# Editing a nanobody against a nucleotidyltransferase domain

The target is a polymerase beta nucleotidyltransferase domain-containing protein from Candidatus Liptonbacteria, possibly just one domain of it. Its site combines hydrophobic patches, acidic side chains and exposed loop backbone.

Target sequence: MKLENYQADKLKKEVLRIISKHLDLRDCKVFFFGSRINGKAEEGSDIDIGLEGDKSVSLATLAKINEEFEELPIFYKIQAVDFFGADDRFKIVAKEKVEFLN

Starting nanobody: QVQLVESGGGVVQAGGSLRLSCAASGSISNAIELAWYRQAPGNVRRLVAAIRGEFDIANYEDSVRGRFTISRDNAENTVSLQMNSLKPEDTAIYYCNVKFRGPSRRSSYDSWGQGTQVTVSS

Structure prediction before any mutation:
Amino acid sequence: MKLENYQADKLKKEVLRIISKHLDLRDCKVFFFGSRINGKAEEGSDIDIGLEGDKSVSLATLAKINEEFEELPIFYKIQAVDFFGADDRFKIVAKEKVEFLN
Amino acid sequence: QVQLVESGGGVVQAGGSLRLSCAASGSISNAIELAWYRQAPGNVRRLVAAIRGEFDIANYEDSVRGRFTISRDNAENTVSLQMNSLKPEDTAIYYCNVKFRGPSRRSSYDSWGQGTQVTVSS
Repeated sequence: MKLENYQADKLKKEVLRIISKHLDLRDCKVFFFGSRINGKAEEGSDIDIGLEGDKSVSLATLAKINEEFEELPIFYKIQAVDFFGADDRFKIVAKEKVEFLN
Repeated sequence: QVQLVESGGGVVQAGGSLRLSCAASGSISNAIELAWYRQAPGNVRRLVAAIRGEFDIANYEDSVRGRFTISRDNAENTVSLQMNSLKPEDTAIYYCNVKFRGPSRRSSYDSWGQGTQVTVSS
């Protein structure tokens, strides 16, 4: 993944740390997707995090995770979304190229 | 700033369906989040469904998952909420929300509709 002004490995660790407060990482795949993974990123593009486990992530849990991402001292906007039960048309396209964190 | 107008609310019997529509005064193709919220009597406004990210991945409140579908039509600048198998507890004012990126990469701003009433009778 391409990042300006931040180490990708440090970001992966921070993302996993935050998510692990709310979800069991043994039951949930965490991955980067979107423009920063498929090579179409412009400088300052958002960082998109996909979550996919064996059950849905509640909207309340997603909100808490995203609020903690906003507290990170990083230039980029980070957003997590739940892929569980997502429409296959959108999910298949989004997952054509991903970078797993776990 | 984009203006939003909801429509499609009304009174329906339990088990019925309604389709809410949210017409935007301008383009929503660059929105970073599209959402429907609802506020039941005596309660705070709560998120029901949202489309986030670059690929329109939708997420839902557990109580509506499988019954409600959020969608957008960029050509018509609309956000819709198809509501099936309606229950009395779905009775609420439904609000459309669209979030745009602000002047800096970390900032954002929201547009809200006026709301549309949905009443589900038993």

All structures here are computed, and every verdict on binding comes from a prediction about the interface, not a measurement. Numbering is sequential along each chain, not by an antibody scheme. Edits are always to the nanobody, and each candidate is built on and compared with the best design so far.

## I32D + A58V + R105S

Ile32 in CDR1 rests against target Lys77, and Ala58 in CDR2 grazes target Asp82. Arg105 in CDR3 lies against target Glu43, Gly44 and Phe75, hydrogen-bonding to the Glu43 backbone.

The result is a large predicted loss, with no reliable pose. Two contacting side chains change at once, so the cause is ambiguous.

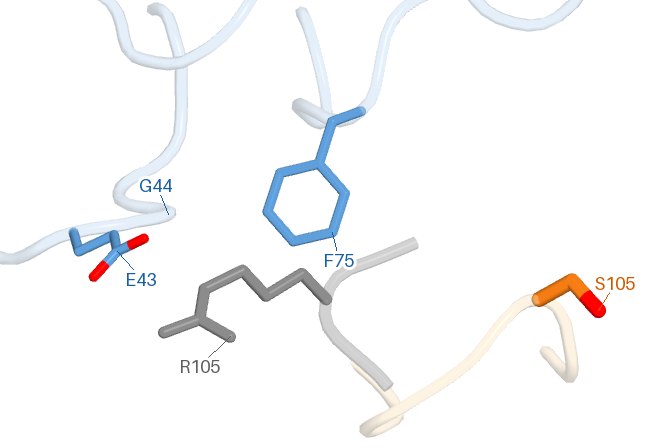
R105S laid onto the earlier pose, with the old side chain gray, the new one orange, and target Glu43, Gly44 and Phe75 blue. In every panel, a dashed line is a polar contact in that particular model; the description keeps to bonds found in a majority of the models.

## I32L

Ile32, the neighbour of target Lys77, becomes its isomer leucine. This is expected to enhance affinity, and the edit is carried forward.

Leu32 keeps that contact, and its backbone gains a hydrogen bond to target Gln79. Moving the branch away from the main chain may let the loop settle more comfortably.

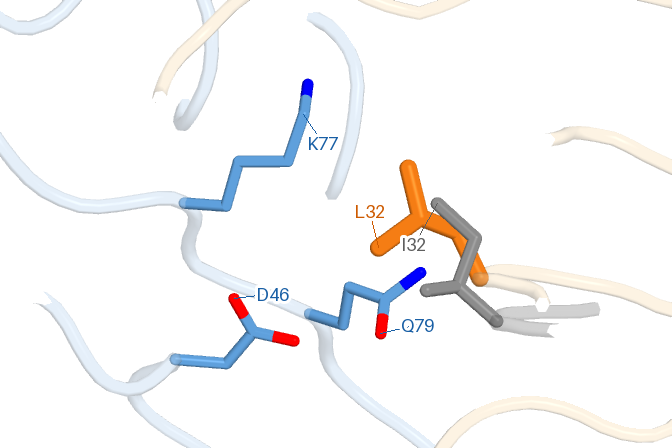
I32L with target Asp46, Lys77 and Gln79.

## G53D + D56G + R101E

In CDR2, Gly53 brushes target Asp48 and Gln79, while Asp56 leans on target Phe90. Arg101 in CDR3 forms a salt bridge with target Asp46.

The candidate comes out far behind in the prediction and cannot be placed with confidence. Repulsion is plausible, since both new carboxylates would sit near target aspartates.

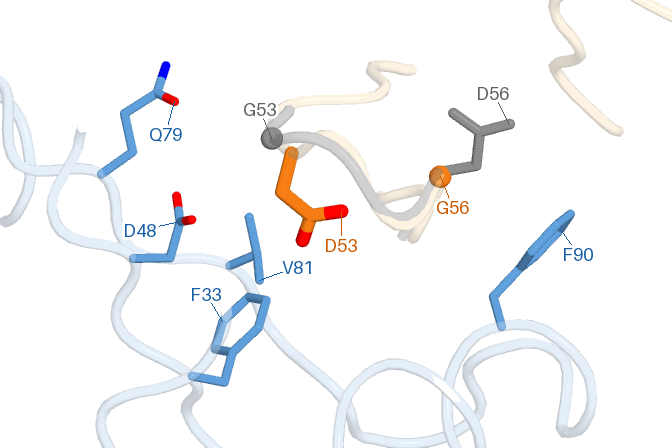
G53D and D56G laid onto the earlier pose, near target Asp48, Gln79 and Phe90.

## L32D + F55I + R106T

Leu32 contacts target Lys77 and Gln79, and Phe55 in CDR2 nestles against target Phe33, Gly34, Val93 and Ala94. Arg106 in CDR3 pairs with target Glu70 and makes backbone-mediated hydrogen bonds with target Ile74, Tyr76 and Lys77.

Replacing all three is predicted to diminish binding sharply. No dependable pose emerges, perhaps because hydrophobic packing and a polar anchor go together.

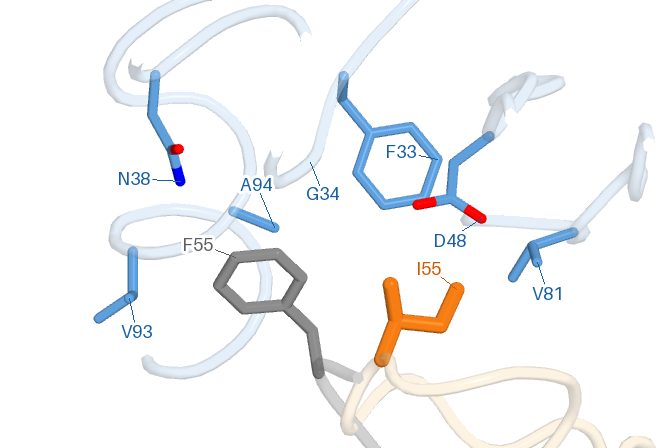
F55I among target Phe33, Gly34, Val93 and Ala94.

## R52W + E54R

Both positions are in CDR2: Arg52 touches target Val81, and Glu54 sits near the similarly charged target Asp48.

The pair is predicted to be severely damaging. The charge reversal looks complementary on paper, but the model offers no trustworthy pose to explain the result.

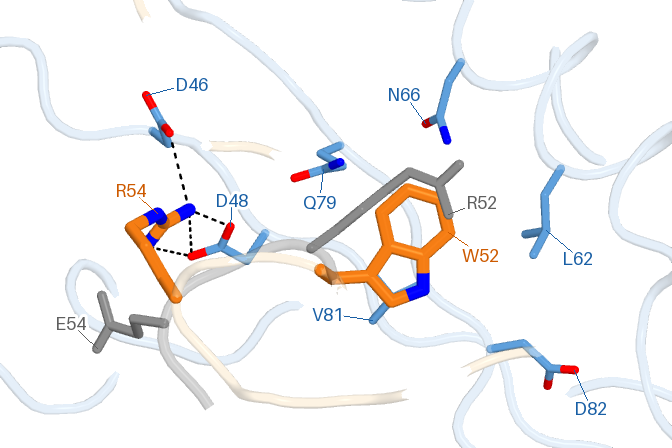
R52W and E54R with target Asp48, Leu62, Gln79 and Val81.

## R52H + F55L

Histidine replaces Arg52 beside target Val81, and leucine replaces Phe55 on the patch around target Phe33. A large predicted loss follows.

His52 hydrogen-bonds to target Asp48, but Leu55 retains only target Phe33, and binder Leu32 loses its bond to target Gln79. The thinner packing probably outweighs both the new bond and the easing of repulsion at binder Glu54.

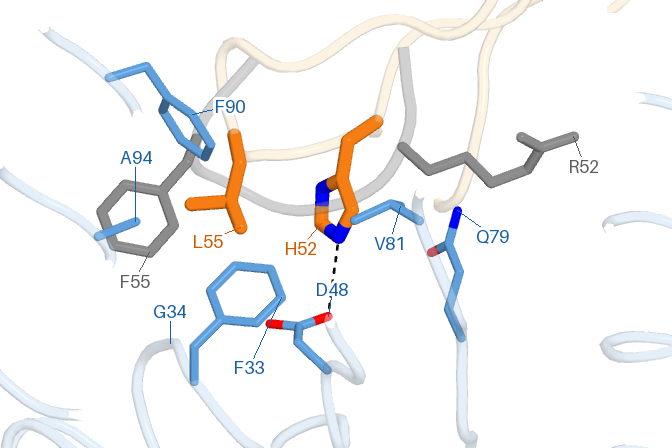
F55L and R52H with target Phe33, Asp48 and Val81.

## F55I + R101K

Phe55, against target Phe33 and Gly34, stays hydrophobic, and Arg101, paired with target Asp46, stays positive.

These edits are expected to reduce affinity greatly, and the pose becomes uncertain. The flat ring, the guanidinium group or both may supply a geometry that the substitutes lack.

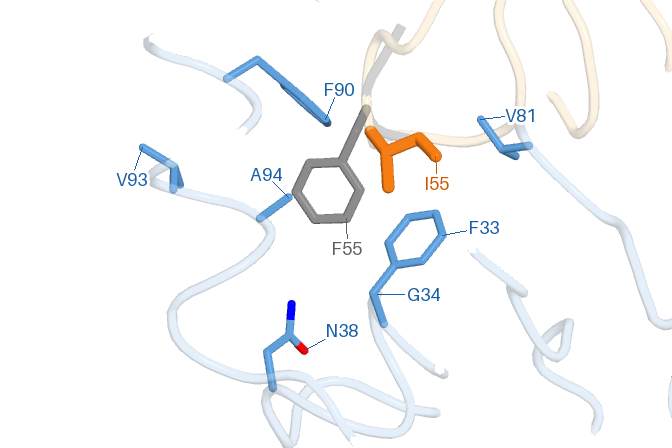
F55I beside target Phe33, Gly34, Phe90 and Val93.

## R52W

Arg52, lying against target Val81, becomes tryptophan with no other edit. The candidate comes out behind in the prediction.

Trp52 reaches target Leu62 and Gln79 as well as Val81, and binder Glu54 no longer crowds target Asp48. However, binder Leu32 loses its bond to Gln79, suggesting that fitting the indole here disturbs neighbouring contacts.

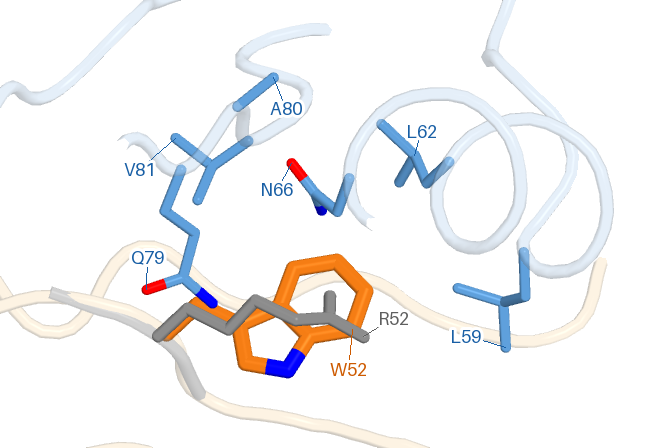
R52W with target Leu62, Gln79 and Val81.

## E54R

Glu54 alone reverses its charge next to target Asp48. This is predicted to be highly damaging.

With no credible pose, contacts cannot explain why. The long arginine may not fit CDR2 as it is presently arranged.

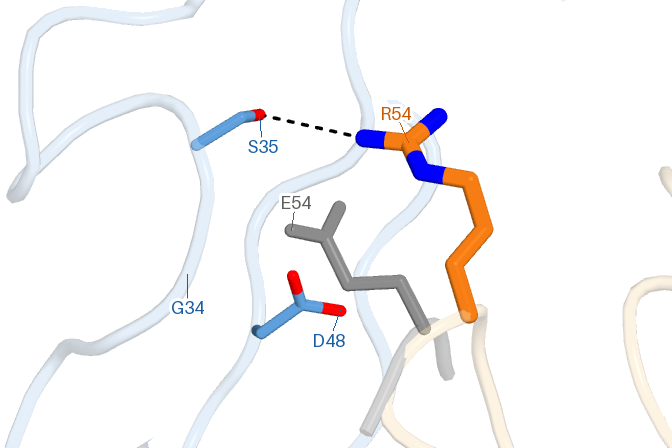
E54R near target Gly34, Ser35 and Asp48.

## A58S + R105V

Ala58, just touching target Asp82, gains a hydroxyl. Arg105, spanning target Glu43, Gly44 and Phe75, shortens to valine.

The predicted loss is large, and no clear pose remains. Valine cannot reproduce the side-chain hydrogen bond to target Glu43, though extra bulk at binder position 58 could also matter.

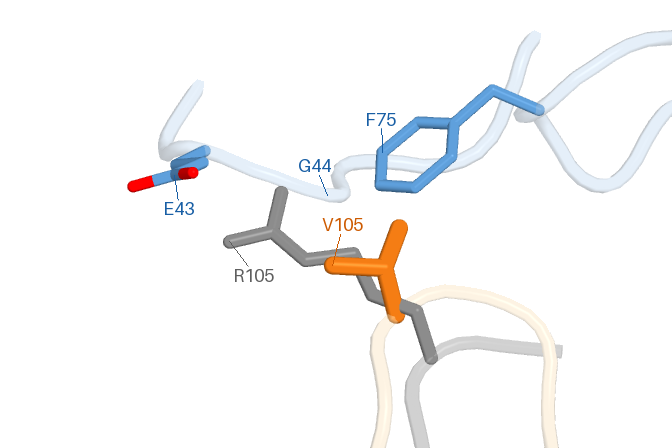
R105V with target Glu43, Gly44 and Phe75.

## R52W + A58G

Tryptophan replaces Arg52 at target Val81, while Ala58 gives up its methyl group near target Asp82. The combination is predicted to boost binding, and both edits join I32L.

Trp52 now lies along the target helix at Leu59, Leu62, Ala63 and Asn66, also touching Gln79. The backbone of binder Gly53 bonds to target Gln79, and binder Lys99 and Ser108 engage target Glu70, although binder Ile57 leaves target Phe90.

Gly58 makes no lasting contact, yet it is the only difference from R52W alone. It probably provides room or flexibility for the indole to seat.

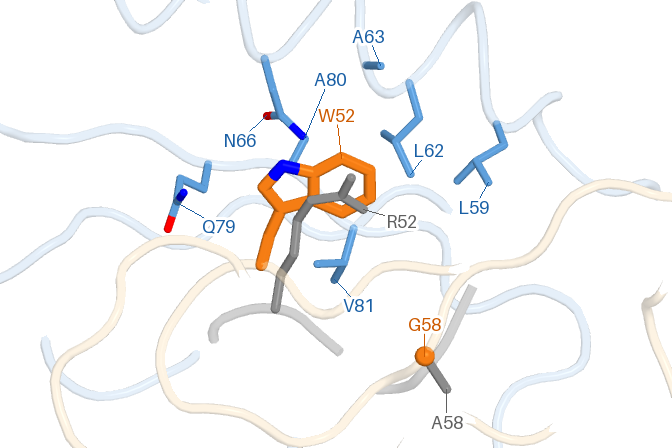
R52W and A58G with target Leu59, Leu62, Ala63, Asn66 and Gln79.

## E54R + S104D

Glu54 now only skims target Ser35, and Ser104 in CDR3 has no steady partner. Changing both is predicted to be tolerated, with essentially no difference, and neither edit is kept.

Arg54 merely grazes target Asp46, and Asp104 stays free. Binder Phe55 and Ile57 pick up target Phe90 but release target Gly34 and Phe83 respectively, among other exchanges that may cancel out.

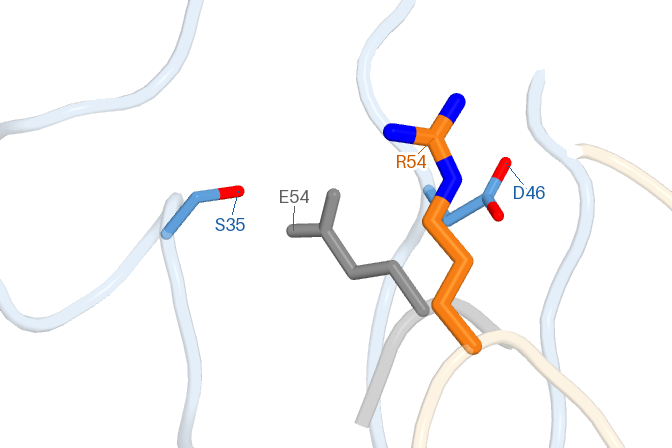
E54R with target Ser35 and Asp46.

## D56L + R105F

Asp56 lightly touches target Phe90, and Arg105 rests on target Phe75. Making both hydrophobic is predicted to diminish binding substantially.

Leu56 finds no stable contact, while Phe105 meets target Ile74 and Phe75. Target Glu70 trades a hydrogen bond from binder Ser108 for one from binder Arg106. These modest shifts do not account for so large a loss.

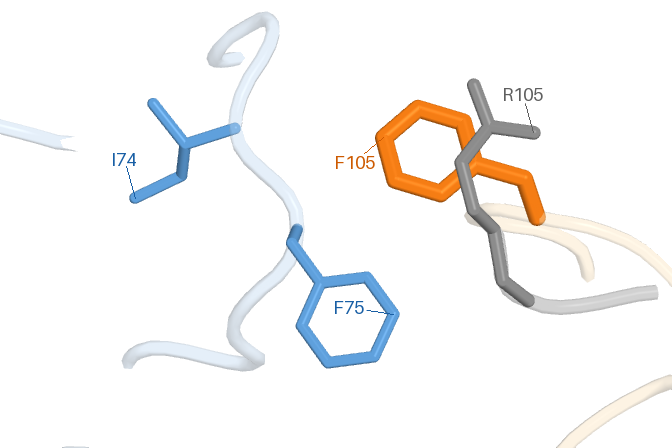
R105F with target Ile74 and Phe75, the old binder laid onto the new pose.

## F55Y + R106Y + S108E

Phe55 sits on target Phe33 and Gly34. Arg106 grips the target loop from Leu72 to Lys77, and its CDR3 neighbour Ser108 hydrogen-bonds to target Glu70.

In the prediction, this candidate comes out far behind, without a convincing pose. Losing the arginine's hydrogen bonds and putting an acid beside Glu70 are both possible causes, as is the added hydroxyl at binder position 55.

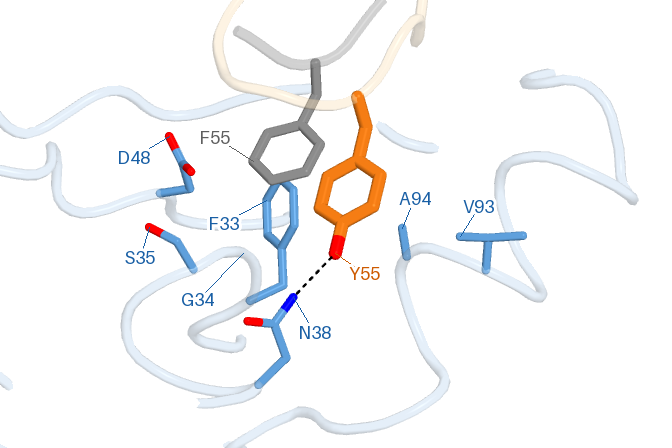
F55Y among target Phe33, Gly34, Ser35 and Asp48.

## E33Q + E54R + P103R

Glu33 in CDR1 and Pro103 in CDR3 have no persistent target contact, and Glu54 brushes target Ser35. The trio is predicted to be advantageous and is carried forward.

Arg54 forms a salt bridge with target Asp48, while Gln33 and Arg103 remain unengaged. Binder Phe55 and Ile57 gain target Phe90, though both backbone bonds to target Gln79 disappear. The bridge and a more positive binder plausibly suit this acidic site, but no single edit can take the credit.

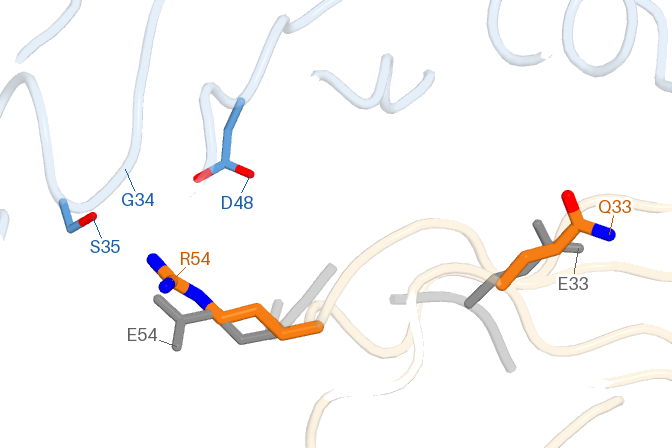
E54R and E33Q with target Gly34, Ser35 and Asp48.

## A50S + F55H

Ala50 in CDR2 just reaches target Leu59, and Phe55 lies against target Phe33, Asp48 and Phe90. The two polar replacements bring a large predicted loss.

Ser50 still grazes Leu59, and His55 keeps the ring's neighbours while adding a hydrogen bond to Asp48. Despite some gains elsewhere, binder Trp52 loses target Leu59 and Gln79, and binder Arg106 loses its bond to target Lys77. Loosening these anchors may cost more than the new contacts return.

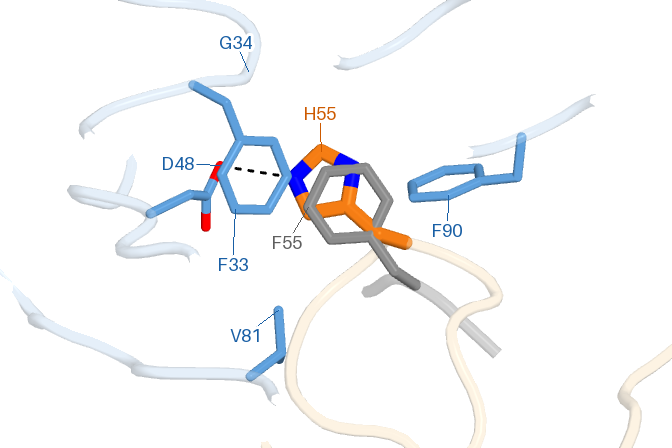
F55H with target Phe33, Asp48 and Phe90.

## The resulting design

The overall best carries I32L + E33Q + R52W + E54R + A58G + P103R. It shows a large predicted gain over the start, with a confidently modelled interface.

Final sequence: QVQLVESGGGVVQAGGSLRLSCAASGSISNALQLAWYRQAPGNVRRLVAAIWGRFDIGNYEDSVRGRFTISRDNAENTVSLQMNSLKPEDTAIYYCNVKFRGRSRRSSYDSWGQGTQVTVSS

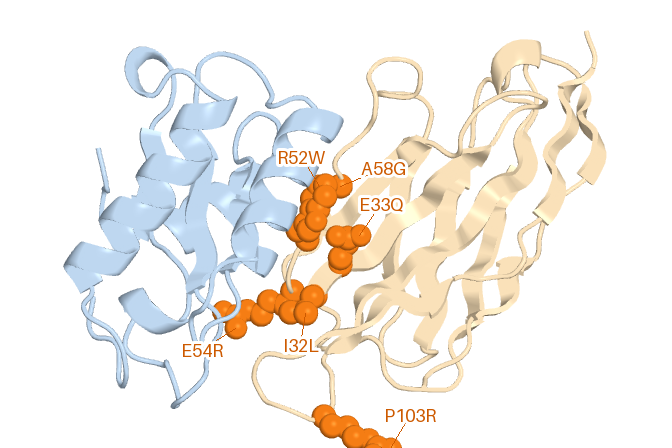
The whole complex, with the target pale blue, the binder pale orange and side chains that differ from the start as orange spheres.

## What this target wants

The predictions favor a hydrophobic centre built on CDR2. Binder Trp52 covers the target helix around Leu62, supported by binder Leu47 and Asn59, and pays off here only with glycine at position 58. Binder Phe55 meets target Phe33 and Phe90, and binder Ile57 covers target Val81, Ala86 and Phe90. In CDR1, Leu32 is preferred against target Lys77.

Around that centre, they favor binder arginines: Arg101 for target Asp46, Arg106 for the backbone of target Leu72 and Ile74, and Arg54 for target Asp48. The last is accommodated only once Trp52 and Gly58 are both present.

They argue against placing acids at binder position 32 or near the target's carboxylates, and against replacing binder Phe55, Asp56, Arg101, Arg105 or Arg106. Those cautions all rest on combined edits, so each position's share of the predicted loss remains uncertain.